The target was an MmcQ-like protein with the sequence: MMTHKELEEYLLGFPNTWLDFPFGEGTSVYKVGHKETGEGKMFGLIADGSDPLRVSLKCDPQLAETLREKYESVQPGYHLNKKHWNTIICTGQLPDEEIKDLARLSYNLVAS

The starting minibinder had the sequence: DEELIREFVDIAEKALRYNTVVEEDYVRVAIEREYERLRPRLSPSMQSYIDDAYDEFLMIQGLEFERRRRQ

In silico complex, binder last:
């Protein structure tokens, strides 16, 4: 399974993204938008120190429901709008490449 | 429709600023109700904006609720 650092590097590889801590210590928030002004929107969150790693990603509501039905490790977004967010527990049930694909879809939803 | 978004954001910000552990029933329900009423009436770009504001509200409320349970 990829580490927090590896997933963070992937998330920050998308254009116009940055790491922020709007809720304080314990939650890394990945935003996309206008980096120079700090004006942006959340597209990914990582629960710091989580083991297994926990990442929350925005998702089309229909796909989110399908993923939750199919994968035990995909849960409703923790402290987020559960219609639009999933929290993925990185147990290995979803391969790293699938988690990365879901991260890219989240980025695309938020950046548009 | 910008006027409606300003009303929603203002209410959400007041709830956050007072740091009330609102009896979750009436304020949280009211915010959710307004969000659900506003969202389908908005353009996609404005939906993205209100979604982000609502998500931040939910996260802060959830974290504050957890903090109080530990005290």
């Amino acid at each position: 399974m990829m580490t927090h650092k590896e997933l963070e590097e992937y998330l920050l590889g998308f254009p116009n993204t940055w790491l922020d801590f709007p809720f304080g210590e314990g939650t890394s928030v990945y935003k996309v938008g206008h980096k120079e002004t700090g004006e942006g929107k959340m597209f990914g969150l990582i629960a710091d120190g989580s083991d297994p790693l926990r990442v929350s990603l925005k998702c089309d509501p229909q796909l989110a429901e399908t993923l939750r039905e199919k994968y035990e490790s995909v849960q409703p977004g923790y402290h987020l709008n559960k219609k639009h967010w999933n929290t993925i527990i990185c147990t290995g049930q979803l391969p790293d490449e699938e988690i990365k694909d879901l991260a890219r879809l989240s980025y695309n939803l938020v950046a548009s | 429709d910008e006027e409606l978004i300003r009303e929603f954001v203002d209410i959400a910000e007041k709830a956050l600023r007072y740091n009330t552990v609102v009896e979750e029933d009436y304020v949280r329900v009211a915010i959710e109700r307004e969000y659900e009423r506003l969202r389908p009436r908005l353009s996609p770009s404005m939906q993205s904006y209100i979604d982000d504001a609502y998500d931040e509200f939910l996260m802060i409320q959830g974290l504050e609720f957890e903090r109080r349970r530990r005290q």

All structures and effects described here were computed, not measured experimentally.

The first design carried Ile60→Ser in helix 3 of the binder, where isoleucine lay against target Phe23. Predicted binding was much weaker than for the starting sequence, which served as the reference. No reliable binding pose emerged, probably because a small, polar serine could not cover the aromatic ring as isoleucine had.

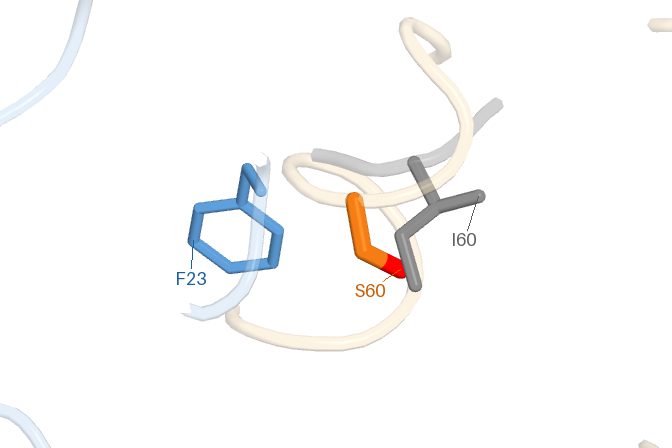
Binder Ile60→Ser is overlaid on the reference pose beside target Phe23, with the old side chain in gray, the new one in orange and the target in blue. Each close-up shows one of several predicted models, with close polar atoms joined by dashes; the text goes by what most predictions agree on, which may be fewer bonds.

Leu63→Phe altered a binder residue one helical turn further along, which touched target Phe23 and His79. The modelled interface deteriorated, and the binder could not be placed with confidence. A rigid, bulkier ring may have fitted less well than leucine against these two target side chains.

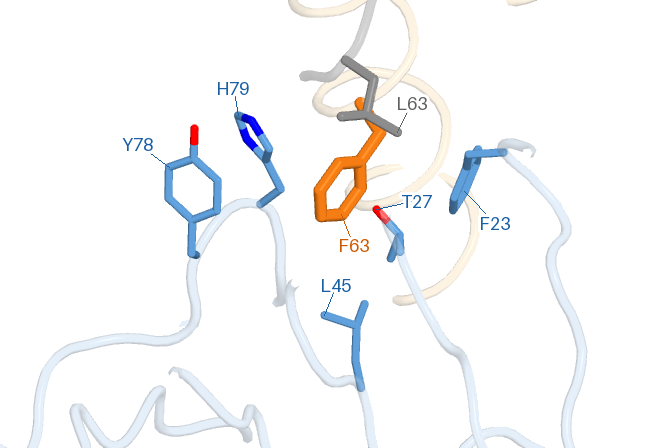
Binder Leu63→Phe is shown with target Phe23, Thr27, Leu45, Tyr78 and His79.

Gly62→Asn added a side chain where binder helix 3 only grazed target His79. The replacement was predicted to diminish binding greatly. The resulting pose was uncertain, but one plausible explanation was that glycine allowed a close approach that asparagine obstructed.

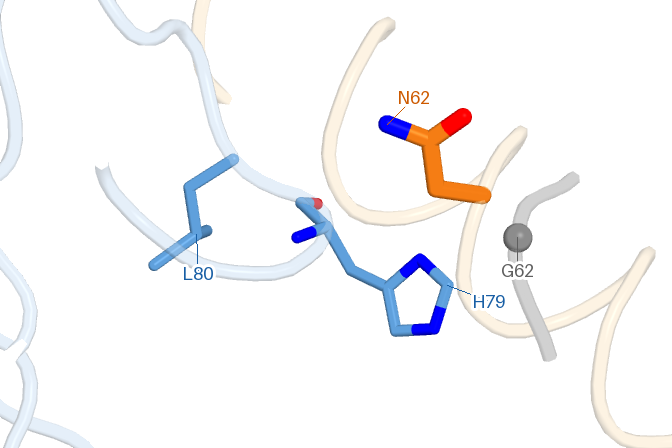
Binder Gly62→Asn is shown near target His79 and Leu80.

In the next design, Leu58→Ala shortened a helix 3 side chain that rested on target Leu80 and Asn81. Predicted affinity fell, and no dependable arrangement of the complex was obtained. The methyl group of alanine presumably lacked the reach to maintain the nonpolar contact with target Leu80.

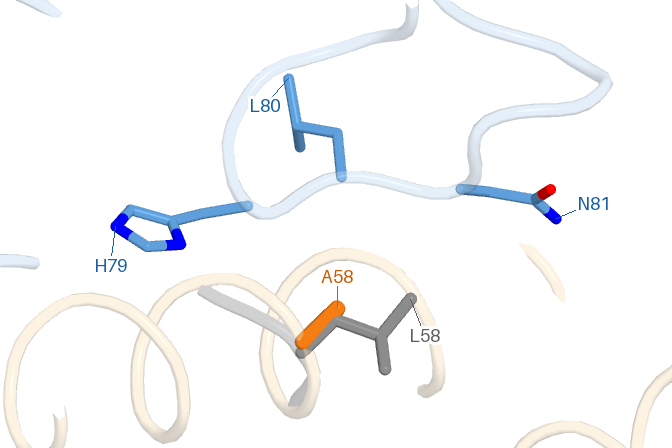
Binder Leu58→Ala is shown with target His79, Leu80 and Asn81.

Glu56→Val removed a charge from binder helix 3, where glutamate lay against target Phe23 and Met42. The modelled interaction got weaker, and the new contacts could not be assigned reliably. Although both target residues were hydrophobic, valine may have been too short to reach them well.

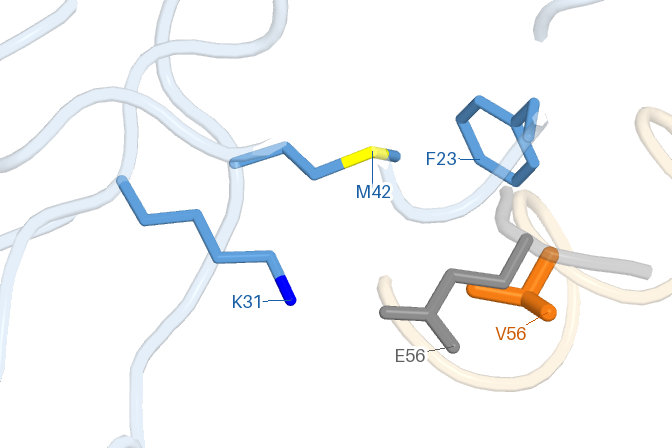
Binder Glu56→Val is overlaid on the reference pose with target Phe23, Lys31 and Met42.

Tyr35→Val changed a residue in binder helix 2 that formed a hydrogen bond with target Asn81. Predicted binding was weaker, and the starting sequence remained the reference. The pose was not well defined, but valine had neither the length nor the hydroxyl group of tyrosine, so loss of that bond was a likely cause.

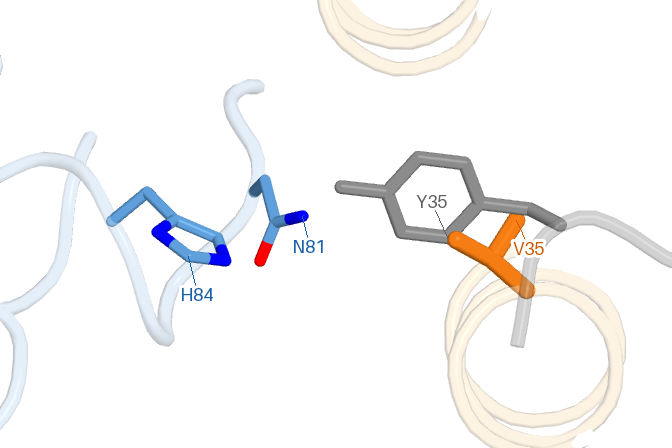
Binder Tyr35→Val is shown with target Asn81 and His84.

Arg6→Gln removed a positive charge from binder helix 1, at a position with no persistent target contact. The modelled interface improved greatly, and this design became the reference, with Gln6 carried forward. Glutamine made no persistent contact either, so direct contacts did not explain the gain. An indirect effect on the binder's charge or conformation was possible.

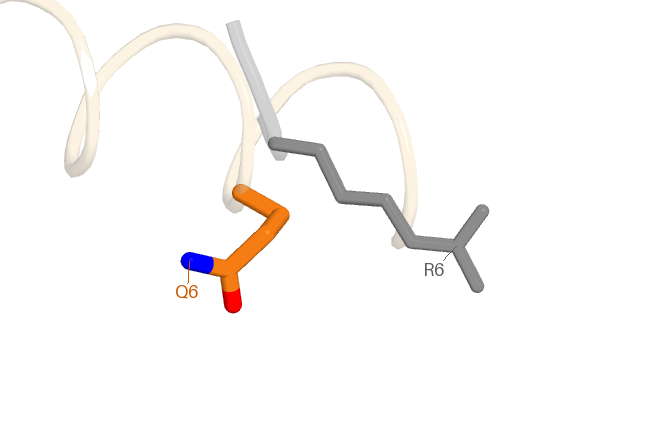
Binder Arg6→Gln is shown with the earlier binder overlaid on the new pose and no target residue near enough to draw.

Asp55→Val replaced a helix 3 aspartate that touched target Leu80 and Trp85 and formed hydrogen bonds with Trp85 and the backbone of Asn81. Predicted affinity fell sharply against the new reference, and no trustworthy pose was found. A valine side chain could not accept hydrogen bonds, which probably left these polar target groups without a partner.

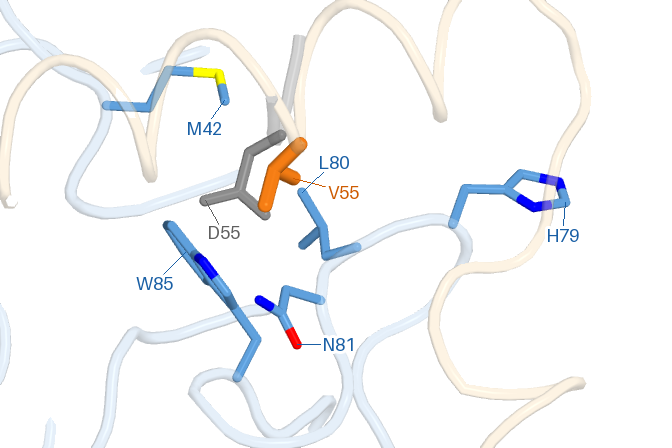
Binder Asp55→Val is overlaid on the reference pose with target Met42, His79, Leu80, Asn81 and Trp85.

Glu56→Asp kept the charge but removed a methylene group from the binder side chain lying on target Phe23 and Met42. The modelled interaction got much weaker. Aspartate made only glancing contact with either residue, suggesting that glutamate had contributed through its length and nonpolar stem, and that charge alone was insufficient.

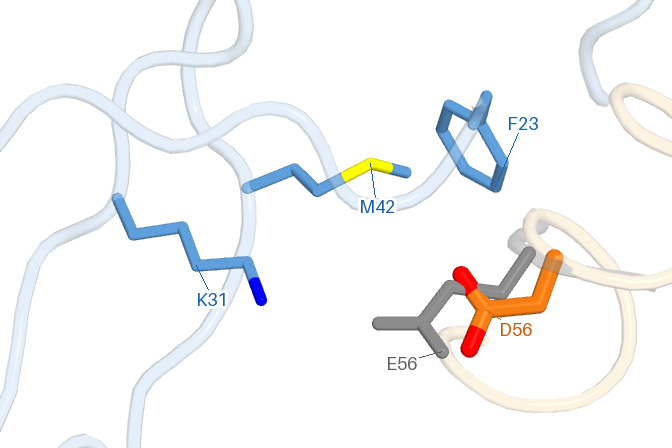
Binder Glu56→Asp is shown with target Phe23, Lys31 and Met42.

Ile60→Gly removed the binder side chain at position 60, which had rested against target Phe23. This was predicted to diminish binding severely, and the placement of the binder became uncertain. As with serine, the likely cause was lost hydrophobic contact with the ring, although glycine may also have loosened the helix.

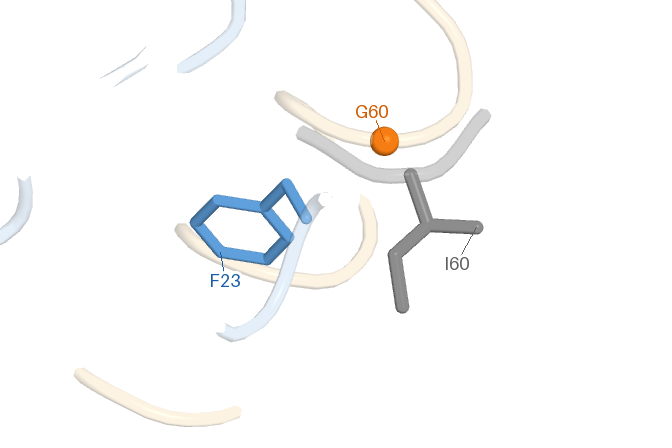
Binder Ile60→Gly is overlaid on the reference pose beside target Phe23.

Gly62→Leu placed a hydrophobic side chain on a binder residue whose backbone, in the current reference, formed a hydrogen bond with target His79. The modelled interface deteriorated greatly, leaving no reliable pose. Since polar asparagine and nonpolar leucine had both fared badly, lack of room was a more likely explanation than polarity.

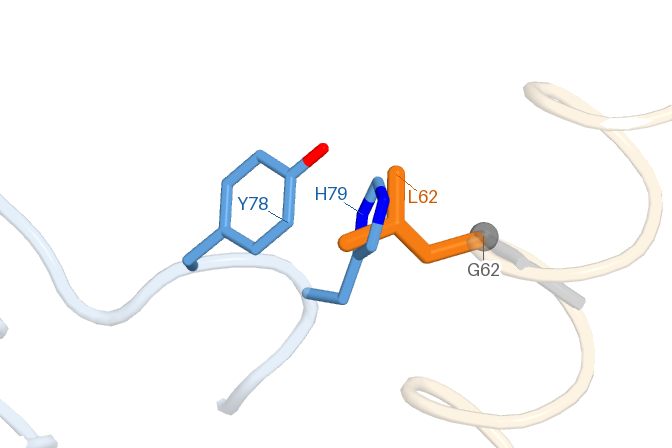
Binder Gly62→Leu is overlaid on the reference pose with target Tyr78 and His79.

Met59→Asn changed a helix 3 residue that nestled against target Phe23, His79 and Leu80 and shared a backbone-to-backbone hydrogen bond with His79. Predicted binding was far weaker, and the complex could not be modelled with confidence. The shorter, polar asparagine probably failed to fill this largely nonpolar site, which may also have unsettled the backbone bond.

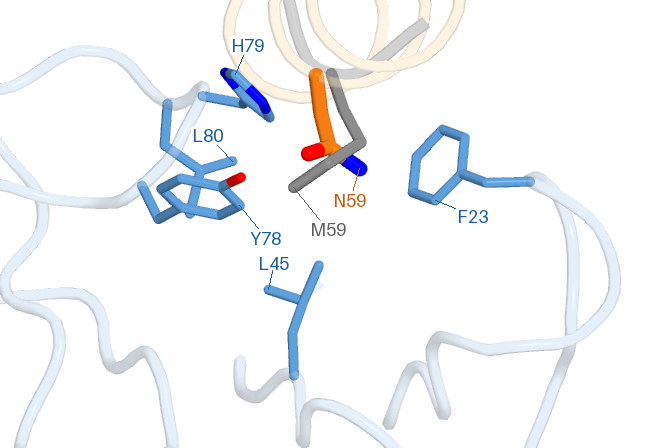
Binder Met59→Asn is overlaid on the reference pose with target Phe23, Leu45, Tyr78, His79 and Leu80.

Ser48→Leu enlarged a residue near the start of binder helix 3 that touched target Lys41. Predicted affinity rose, and the design, now carrying Gln6 and Leu48, became the reference. Leucine kept the contact with target Lys41 and also reached Val110. The gain probably came from burying more nonpolar surface against the valine and the hydrocarbon stem of the lysine.

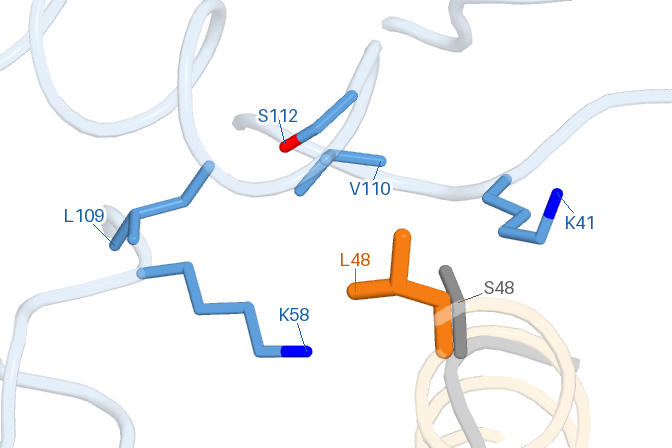
Binder Ser48→Leu is shown with target Lys41, Lys58, Leu109, Val110 and Ser112.

Glu56→Ile put a branched hydrocarbon in place of the binder glutamate contacting target Phe23 and Met42. The replacement was predicted to boost binding and joined Gln6 and Leu48 in the reference. Isoleucine retained both contacts. Elsewhere, binder Leu16 gained contacts with target Pro22 and Phe23, while binder Tyr54 and Glu66 no longer lay against target Asn81 and His79, respectively. Isoleucine plausibly suited this hydrophobic patch while offering more reach than valine or aspartate. However, valine had been tested before Gln6 and Leu48 were present, so the contrast could not be assigned to side-chain size alone.

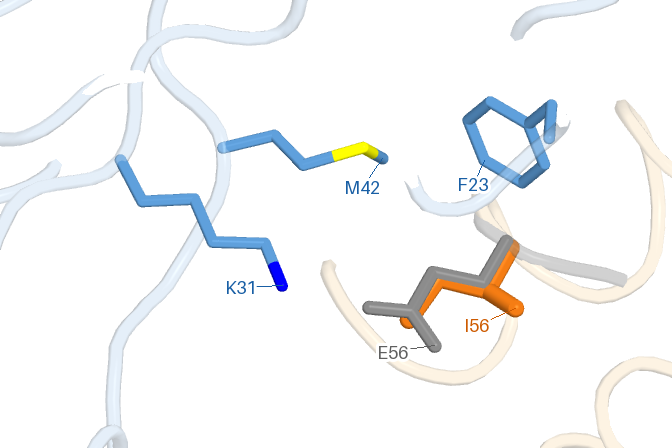
Binder Glu56→Ile is shown with target Phe23, Lys31 and Met42.

Glu23→Arg reversed a charge in a binder loop, at a position that had no lasting contact with the target. The modelled interaction got weaker, and the reference was retained. Arginine also made no lasting contact. Binder Glu66 regained its contact with target His79, but binder Leu16 lost target Pro22 and binder Leu48 lost target Val110. These nonpolar losses may have contributed, although the contacts did not reveal how the loop replacement brought them about.

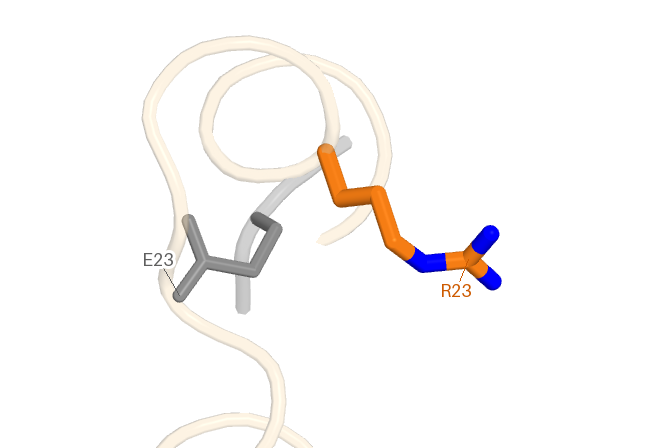
Binder Glu23→Arg is shown with no target residue near enough to draw.

Glu66→Leu replaced a glutamate toward the end of binder helix 3 that formed a hydrogen bond with target Tyr78. Predicted affinity fell steeply, and no dependable pose remained. The leucine side chain could not make that bond, suggesting that this part of the target called for a polar partner.

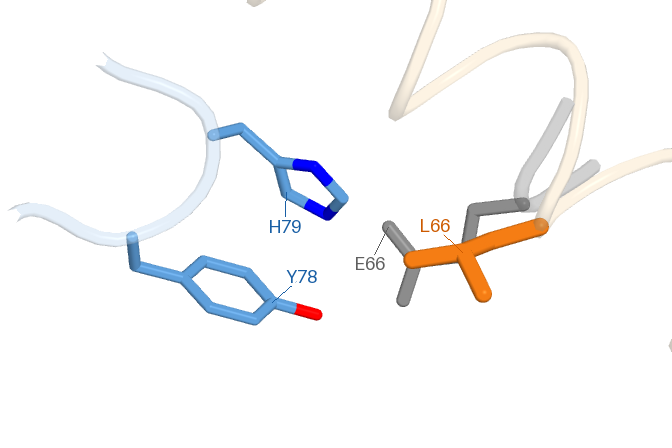
Binder Glu66→Leu is shown with target Tyr78 and His79.

The best design overall combined Arg6→Gln, Ser48→Leu and Glu56→Ile. Its interface was modelled with confidence, and its predicted binding was much stronger than that of the starting minibinder. Its sequence was: DEELIQEFVDIAEKALRYNTVVEEDYVRVAIEREYERLRPRLSPSMQLYIDDAYDIFLMIQGLEFERRRRQ

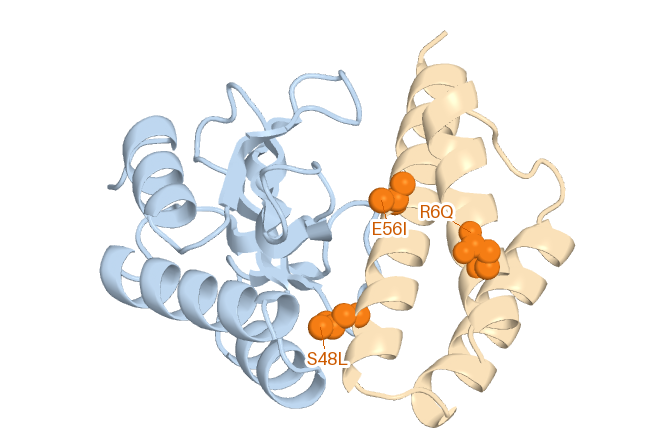
The whole final complex is shown with the target in pale blue, the binder in pale orange and the side chains from Arg6→Gln, Ser48→Leu and Glu56→Ile as orange spheres.

Taken together, the predictions favored a binder that presented long aliphatic or similarly nonpolar side chains along helix 3. Binder Ile56, Met59, Ile60 and Leu63 gathered around target Phe23, joined by Leu16 from helix 1. Binder Leu58 and Met59 covered target Leu80, while binder Leu48 reached target Lys41, Val110 and Ser112 in the final model. Glutamine was preferred to arginine at binder position 6, for reasons the contacts left unexplained.

The predictions also favored keeping hydrogen-bonding side chains beside this nonpolar surface: binder Asp55 for target Trp85 and the Asn81 backbone, binder Tyr35 for target Asn81, and binder Glu66 for target Tyr78. In the final model, binder Asp52 also bonded to the backbone of target Met42, and binder Asp51 formed a salt bridge with target Lys58, although neither position was varied. On the binder, the computed outcomes argued against short side chains at positions 56, 58, 59 and 60, phenylalanine at 63, added bulk at Gly62, arginine at 23, and aliphatic replacements for the hydrogen-bonding residues at 35, 55 and 66.